# Recognizing a loop-rich surface on a Streptomyces metal-binding protein

A surface built largely of loops presents aromatic rings, charged groups and exposed backbone side by side. A binder must cover the nonpolar parts while repaying the polar ones for the water they lose. Here a 69-residue minibinder meets that problem on a metal-binding protein from Streptomyces. All structures and binding effects are computed; none of these binders has been made or assayed.

Target sequence: MPFPFPAGAVRLAAAGACALALTTLPGCSDGGGGGGDGATEPASRSPASAGTQVTIKDFTFQPASLTVSPGAKVTVVNKDSTTHTLTASKGGSFDTGDIAPGRSATFTAPSTAGDFPYTCTIHPFMKGTLTVE

Starting binder: SWRLIMEIIREKDGKKYIFYLEKDKNGIYLLMAFVEKDGKRRMLYAEETKFNEPVNKKMFKGMVKNILQ

The two are predicted to dock like this:
């Protein structure tokens, strides 16, 4: 028997971290001049819960739906023992790249209002949605 | 040619959900989800996919959680 795929039910789919360092020299400070966003230390050393965060645990994004303001900085914390990404499903609007086990990354939310589905590119069944309003 | 690998049953909102993970000889996985109410079963979801790693129980539980959220 092939895959009976009831058209209507399928795919609901849509359906769907400075401081201290002060230290030294040059490179460190000057490197910031370019102004990319910086991936920073895991939030465990910063004031926790300081902003908008998605936690990856048990092959899920938590929360699965997150609402943010345009241009908000979002921290993604990987609490799984395998590598994950948080990658916009379309258009490259945002992409953390690989987040190793126990590490964190940040991305900047789109400046345009809307719903932005995302997934893990290594585990495409992992899905979430970022709403910008 | 499909072989059942794992099955998970969950109850949510008064409904029974059944998830099957099958695999064929070529390493392709078939994930299916059904909802059962009043003894009748309806398919909610079916997807074939391939991974660069074997699917273990933790990963299958993750698939289930992603479908139900």
């Amino acid at each position: 028997m092939p895959f009976p795929f009831p058209a209507g039910a399928v795919r609901l789919a849509a359906a769907g971290a400075c401081a201290l360092a002060l230290t030294t020299l040059p490179g460190c400070s000057d490197g910031g001049g370019g102004g990319g966003d910086g991936a920073t230390e895991p939030a465990s050393r910063s004031p926790a819960s300081a902003g908008t965060q998605v936690t990856i645990k048990d092959f899920t994004f938590q929360p699965a739906s997150l609402t943010v303001s345009p241009g908000a900085k979002v921290t993604v914390v990987n609490k799984d023992s395998t590598t994950h990404t948080l990658t916009a499903s379309k258009g490259g609007s945002f992409d953390t790249g690989d987040i190793a086990p126990g590490r964190s990354a940040t991305f900047t939310a789109p400046s345009t209002a809307g719903d932005f589905p995302y997934t893990c590119t290594i585990h495409p069944f992992m899905k979430g949605t970022l709403t910008v309003e | 040619s499909w072989r059942l690998i794992m099955e998970i049953i969950r109850e949510k909102d008064g409904k029974k959900y059944i998830f099957y993970l099958e695999k064929d000889k070529n390493g392709i996985y078939l994930l299916m989800a059904f909802v059962e109410k009043d003894g009748k079963r309806r398919m909610l979801y079916a997807e074939e996919t391939k991974f660069n790693e074997p699917v273990n129980k933790k990963m299958f539980k993750g698939m289930v959680k992603n479908i139900l959220q």

At the outset, the binder's helix lies against target F59, T60 and F125, while its strands reach target F3 and P6. Below, residues belong to the binder unless marked as the target's.

## 1. A46→E and E48→D

With A46→E and E48→D in the fourth strand, predicted affinity is essentially unchanged. Position 48 trades packing against target F3 for a salt bridge to target R11, E46 only grazes the surface, and L30 leaves target F3. Gains and losses may cancel, and the starting design remains the running best.

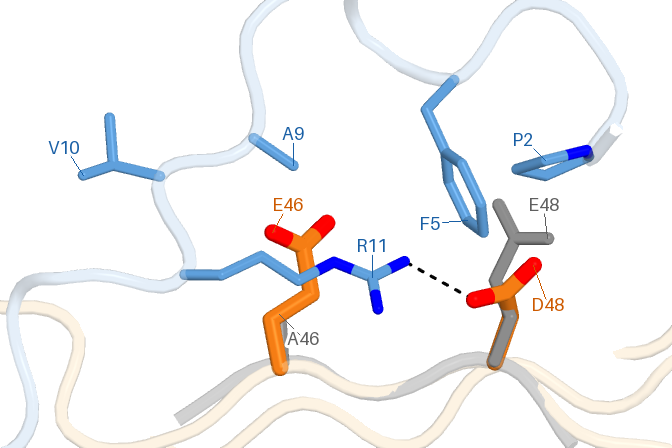
A46→E and E48→D near target F5, V10 and R11, with old side chains gray, new ones orange and target residues blue. Here and below, any dashes link polar atoms that lie close in one sampled model; the discussion ignores those that don't recur across predictions.

## 2. M32→E and E47→M

The pair M32→E and E47→M is computed to be favorable. E47, on the fourth strand, has no lasting partner, whereas M47 rests against target F125, plausibly because flexible, nonpolar methionine suits an aromatic ring. Position 32 stays out of contact. As the binder shifts, F51 reaches target H123, and W2 and L30 release target F3. This mutant becomes the running best.

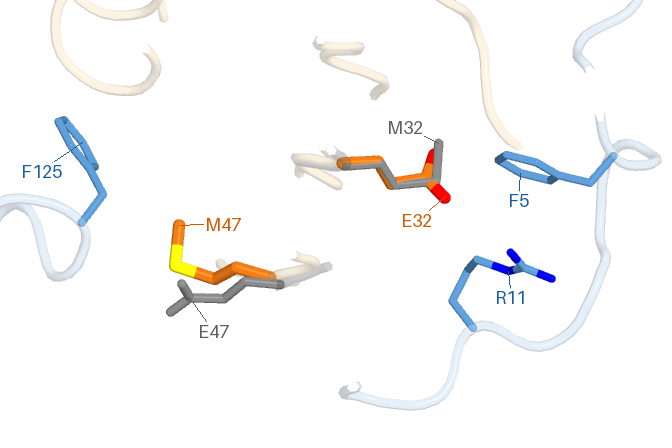
E47→M and M32→E, shown with target F5, R11 and F125.

## 3. L44→P and I67→M

Predicted affinity falls sharply with L44→P and I67→M. Neither position holds the target before or after, yet the binder docks differently. Proline lacks a backbone NH and may disrupt the fourth strand, although the change in the helix could also contribute.

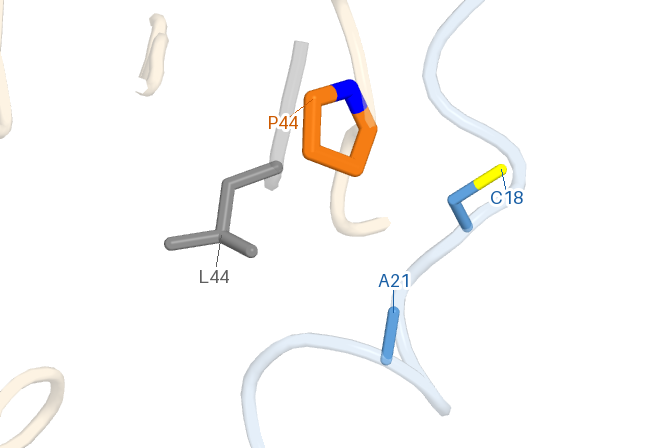
L44→P in the mutant's pose, with target C18 and A21.

## 4. F34→Y and N52→P

The mutant carrying F34→Y and N52→P is expected to be a stronger binder. Loop residue 52, previously unengaged, now meets target I122, while strand residue 34 remains outside the interface. Proline offers a nonpolar ring to the isoleucine and may also stiffen the loop. Both changes join the running best.

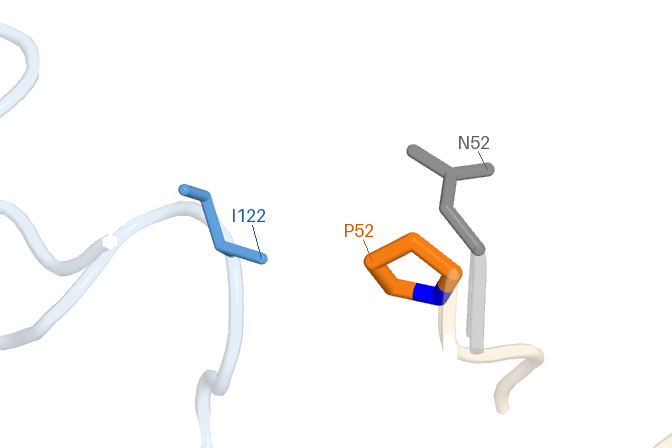
N52→P beside target I122.

## 5. E53→H and G62→M

Together, E53→H and G62→M are predicted to destabilize the complex severely. In the running best, loop residue E53 hydrogen-bonds to target H123, and helix residue G62 skims target D58, F59, T60 and F125. Methionine may not fit there, but the mutant cannot be placed reliably, so its contacts are unknown.

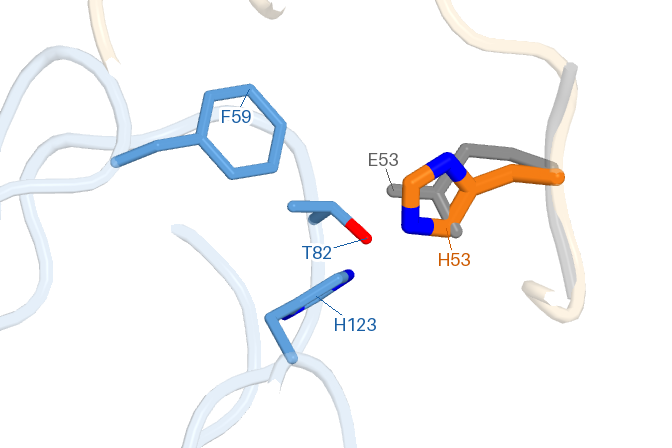
E53→H laid onto the earlier pose, with target F59, T82 and H123.

## 6. E53→D and K65→E

Combining E53→D with K65→E is computed to be highly unfavorable. The shorter D53 hydrogen-bonds to target T82 instead of target H123, suggesting that reach matters as well as charge. In the helix, E65 keeps little of lysine's packing against target T60. M47 also loses a contact with target P124.

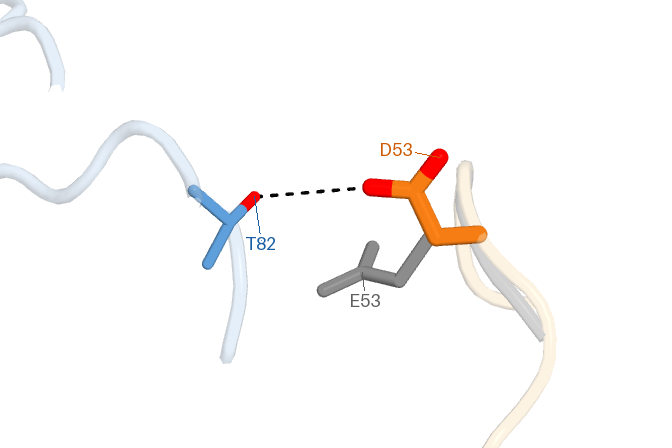
E53→D beside target T82.

## 7. E53→P and K58→L

With E53→P and K58→L, predicted affinity falls steeply. The hydrogen bond to target H123 disappears, as does the salt bridge from helix residue K58 to target D58. L58 settles against target F59, and F51 moves from target H123 and F125 to target T82. The new packing apparently cannot make up for the losses.

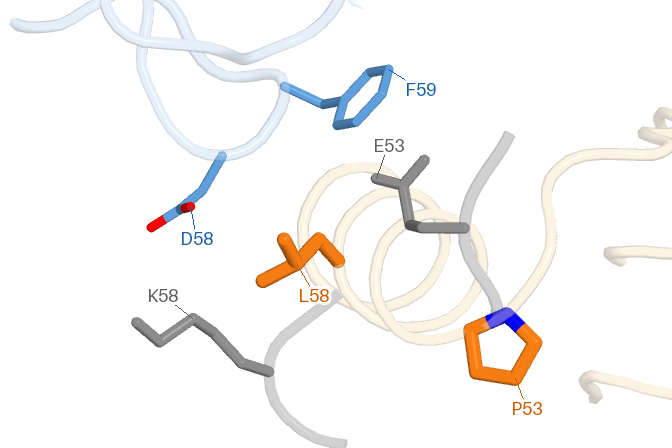
K58→L and E53→P, with target D58 and F59.

## 8. E53→K and G62→I

E53→K with G62→I is expected to give a much weaker binder. Lysine reverses the charge facing target H123, and isoleucine adds branched bulk where glycine lies close to the target. Either could be responsible; no dependable model of the complex emerges to distinguish them.

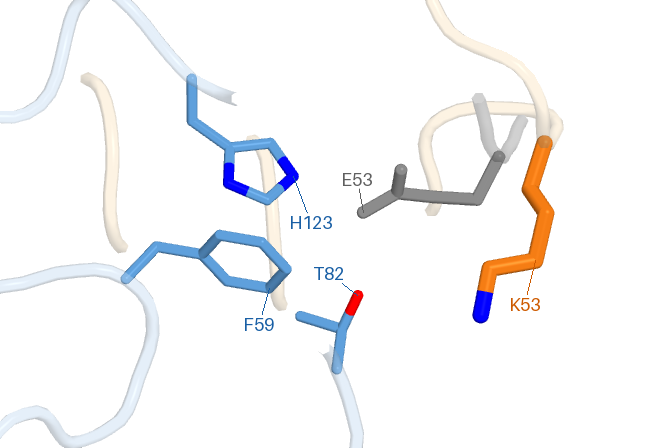
E53→K superimposed on the earlier pose, near target F59, T82 and H123.

## 9. N66→A and L68→A

The helix truncations N66→A and L68→A are predicted to destabilize the complex greatly. A66 still touches target F125 but loses asparagine's hydrogen bonds to the backbone of target F59 and K127. Position 68 has no steady partner in either form, so the missing amide is the likelier cause.

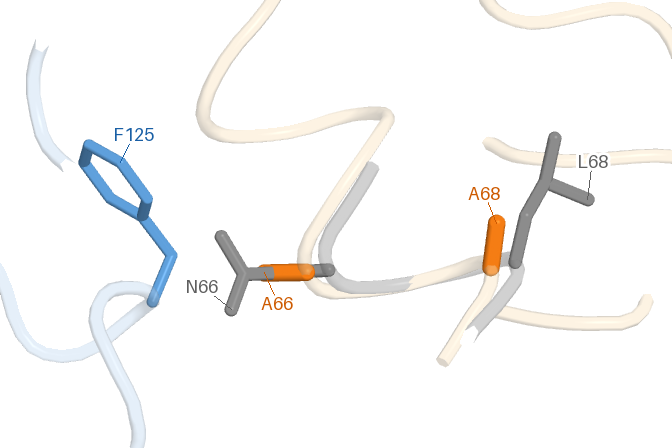
N66→A and L68→A, with target F125.

## 10. F51→V and K58→R

On introducing F51→V and K58→R, predicted affinity falls by a wide margin. Arginine preserves the salt bridge to target D58 and adds packing against target F59. Valine, however, gives up phenylalanine's contacts with target H123 and F125, and neighboring P52 and E53 lose their partners too. The ring may seat this whole loop.

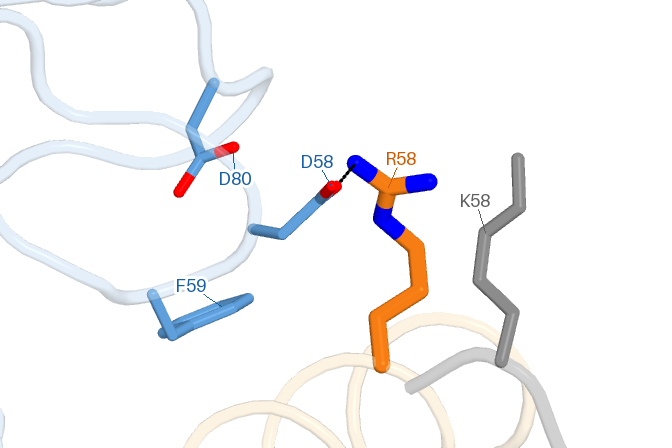
K58→R among target D58, F59 and D80.

## 11. Y45→E and T49→M

Y45→E and T49→M, both in the fourth strand, are predicted to stabilize the complex. Unlike threonine, M49 reaches target F125, probably extending the nonpolar cover around that ring. Position 45 surrenders only glancing contacts with target F125 and K127. Both changes are carried forward in the running best.

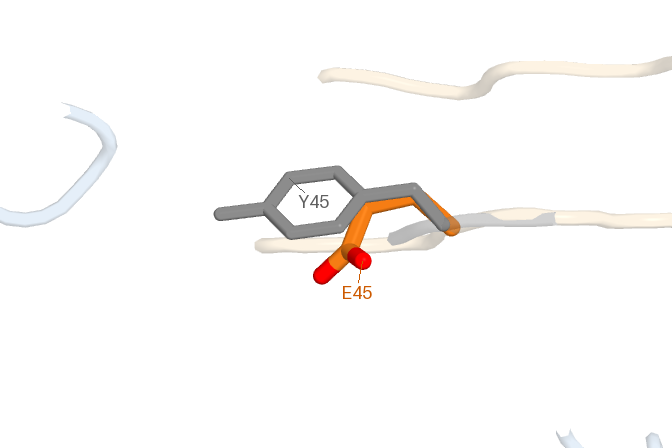
Y45→E, with no target residue near enough to be drawn.

## 12. M43→F and F51→E

A far weaker binder is expected from M43→F and F51→E. Strand position 43 is unengaged either way. E51 still meets target F125 but no longer packs against target H123, and M49 slips off target F125. A carboxylate is probably a poor substitute for phenylalanine in this largely nonpolar setting.

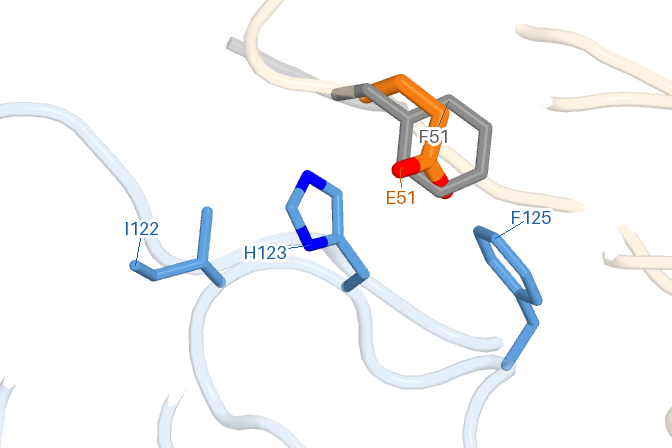
F51→E with target I122, H123 and F125.

## 13. F51→Q and Q69→N

The changes F51→Q and Q69→N are computed to be strongly unfavorable. Q51 merely brushes the target loop that phenylalanine packs against. At the binder's end, the shorter N69 loses the hydrogen bond to the backbone of target K127 and scarcely reaches target A64. K58's salt bridge also breaks, so several losses may add up.

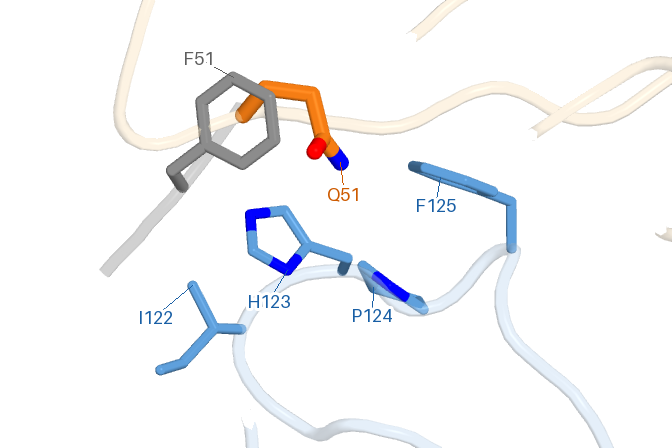
F51→Q alongside target I122, H123, P124 and F125.

## 14. K65→L and N66→F

Predicted affinity falls heavily with K65→L and N66→F. Leucine forfeits the salt bridge that K65 now makes to target D58, along with most of its contact with target T60. F66 lies against target F125 and K127 but cannot replace asparagine's hydrogen bonds, and M47 and M49 both leave target F125. Nonpolar bulk seems ill suited to these helix positions.

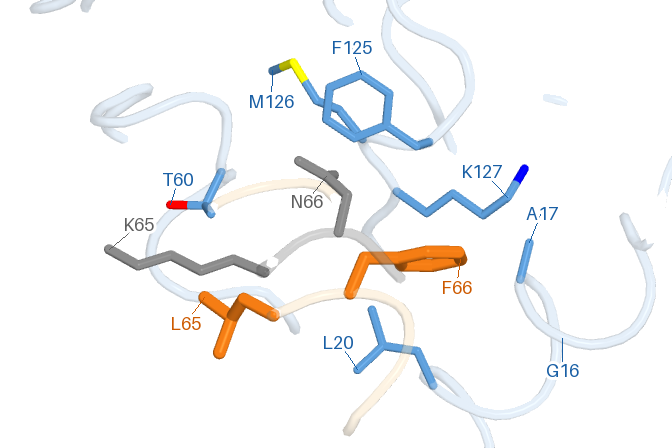
N66→F and K65→L, with target residues including T60, F125, M126 and K127.

## 15. R42→F and E53→N

R42→F and E53→N are predicted to destabilize the complex substantially. Strand position 42 holds no target residue before or after. Neutral, shorter N53 loses the hydrogen bond to target H123, and Q69 loses its own to target K127, which together may explain the result.

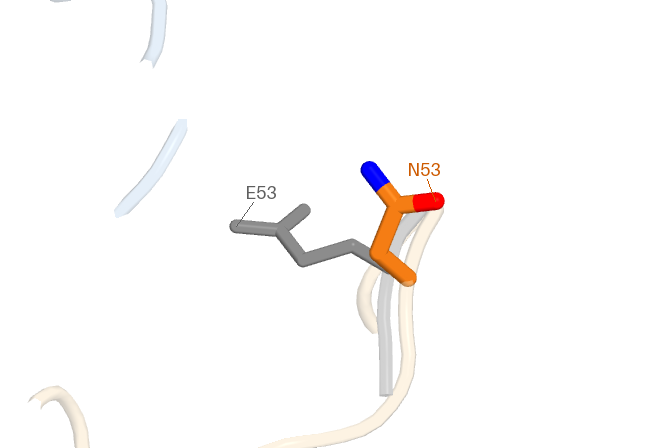
E53→N, with no target residue within drawing distance.

## 16. E53→R and Q69→D

The mutant with E53→R and Q69→D is expected to be a much weaker binder. Both changes replace hydrogen-bonding residues, the partners of target H123 and K127 respectively. Its placement is too uncertain to show which loss matters.

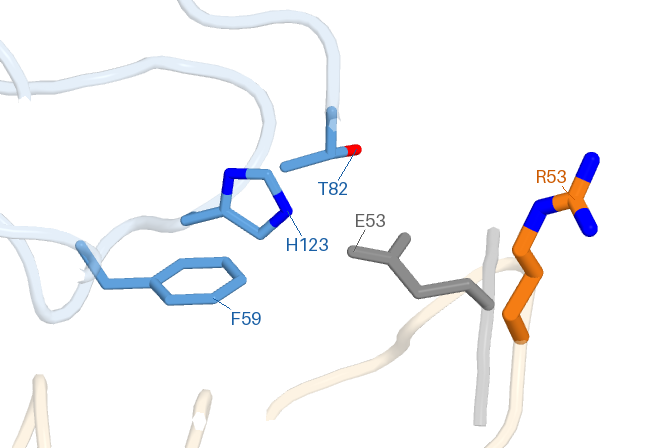
E53→R overlaid on the earlier pose, with target F59, T82 and H123.

## The resulting design

Mutant 11 is the best overall, with predicted affinity far above that of the start. It carries M32→E, F34→Y, Y45→E, E47→M, T49→M and N52→P.

Final binder: SWRLIMEIIREKDGKKYIFYLEKDKNGIYLLEAYVEKDGKRRMLEAMEMKFPEPVNKKMFKGMVKNILQ

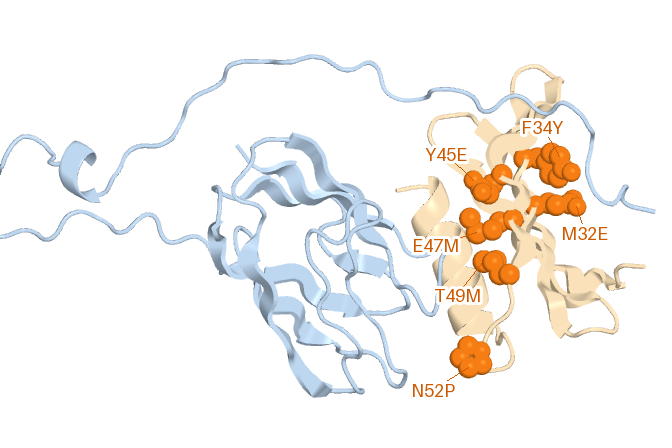
The final complex, with the target pale blue, the binder pale orange and side chains that differ from the start as orange spheres.

## What this target wants

The predictions favor nonpolar cover around target F125, supplied by M47, M49, M59, M63 and an aromatic ring at 51, with P52 against target I122. Around this core they favor specific polar partners: glutamate at 53 for target H123, lysines at 58 and 65 for target D58, and the amides of N66 and Q69 for the target's backbone.

Because every change comes paired with another, individual preferences remain inferences. With that caution, the predictions argue against replacing E53 or F51, shortening N66 or Q69, exchanging the helix's polar contacts for hydrophobic ones, adding bulk at G62, or putting proline at strand position 44.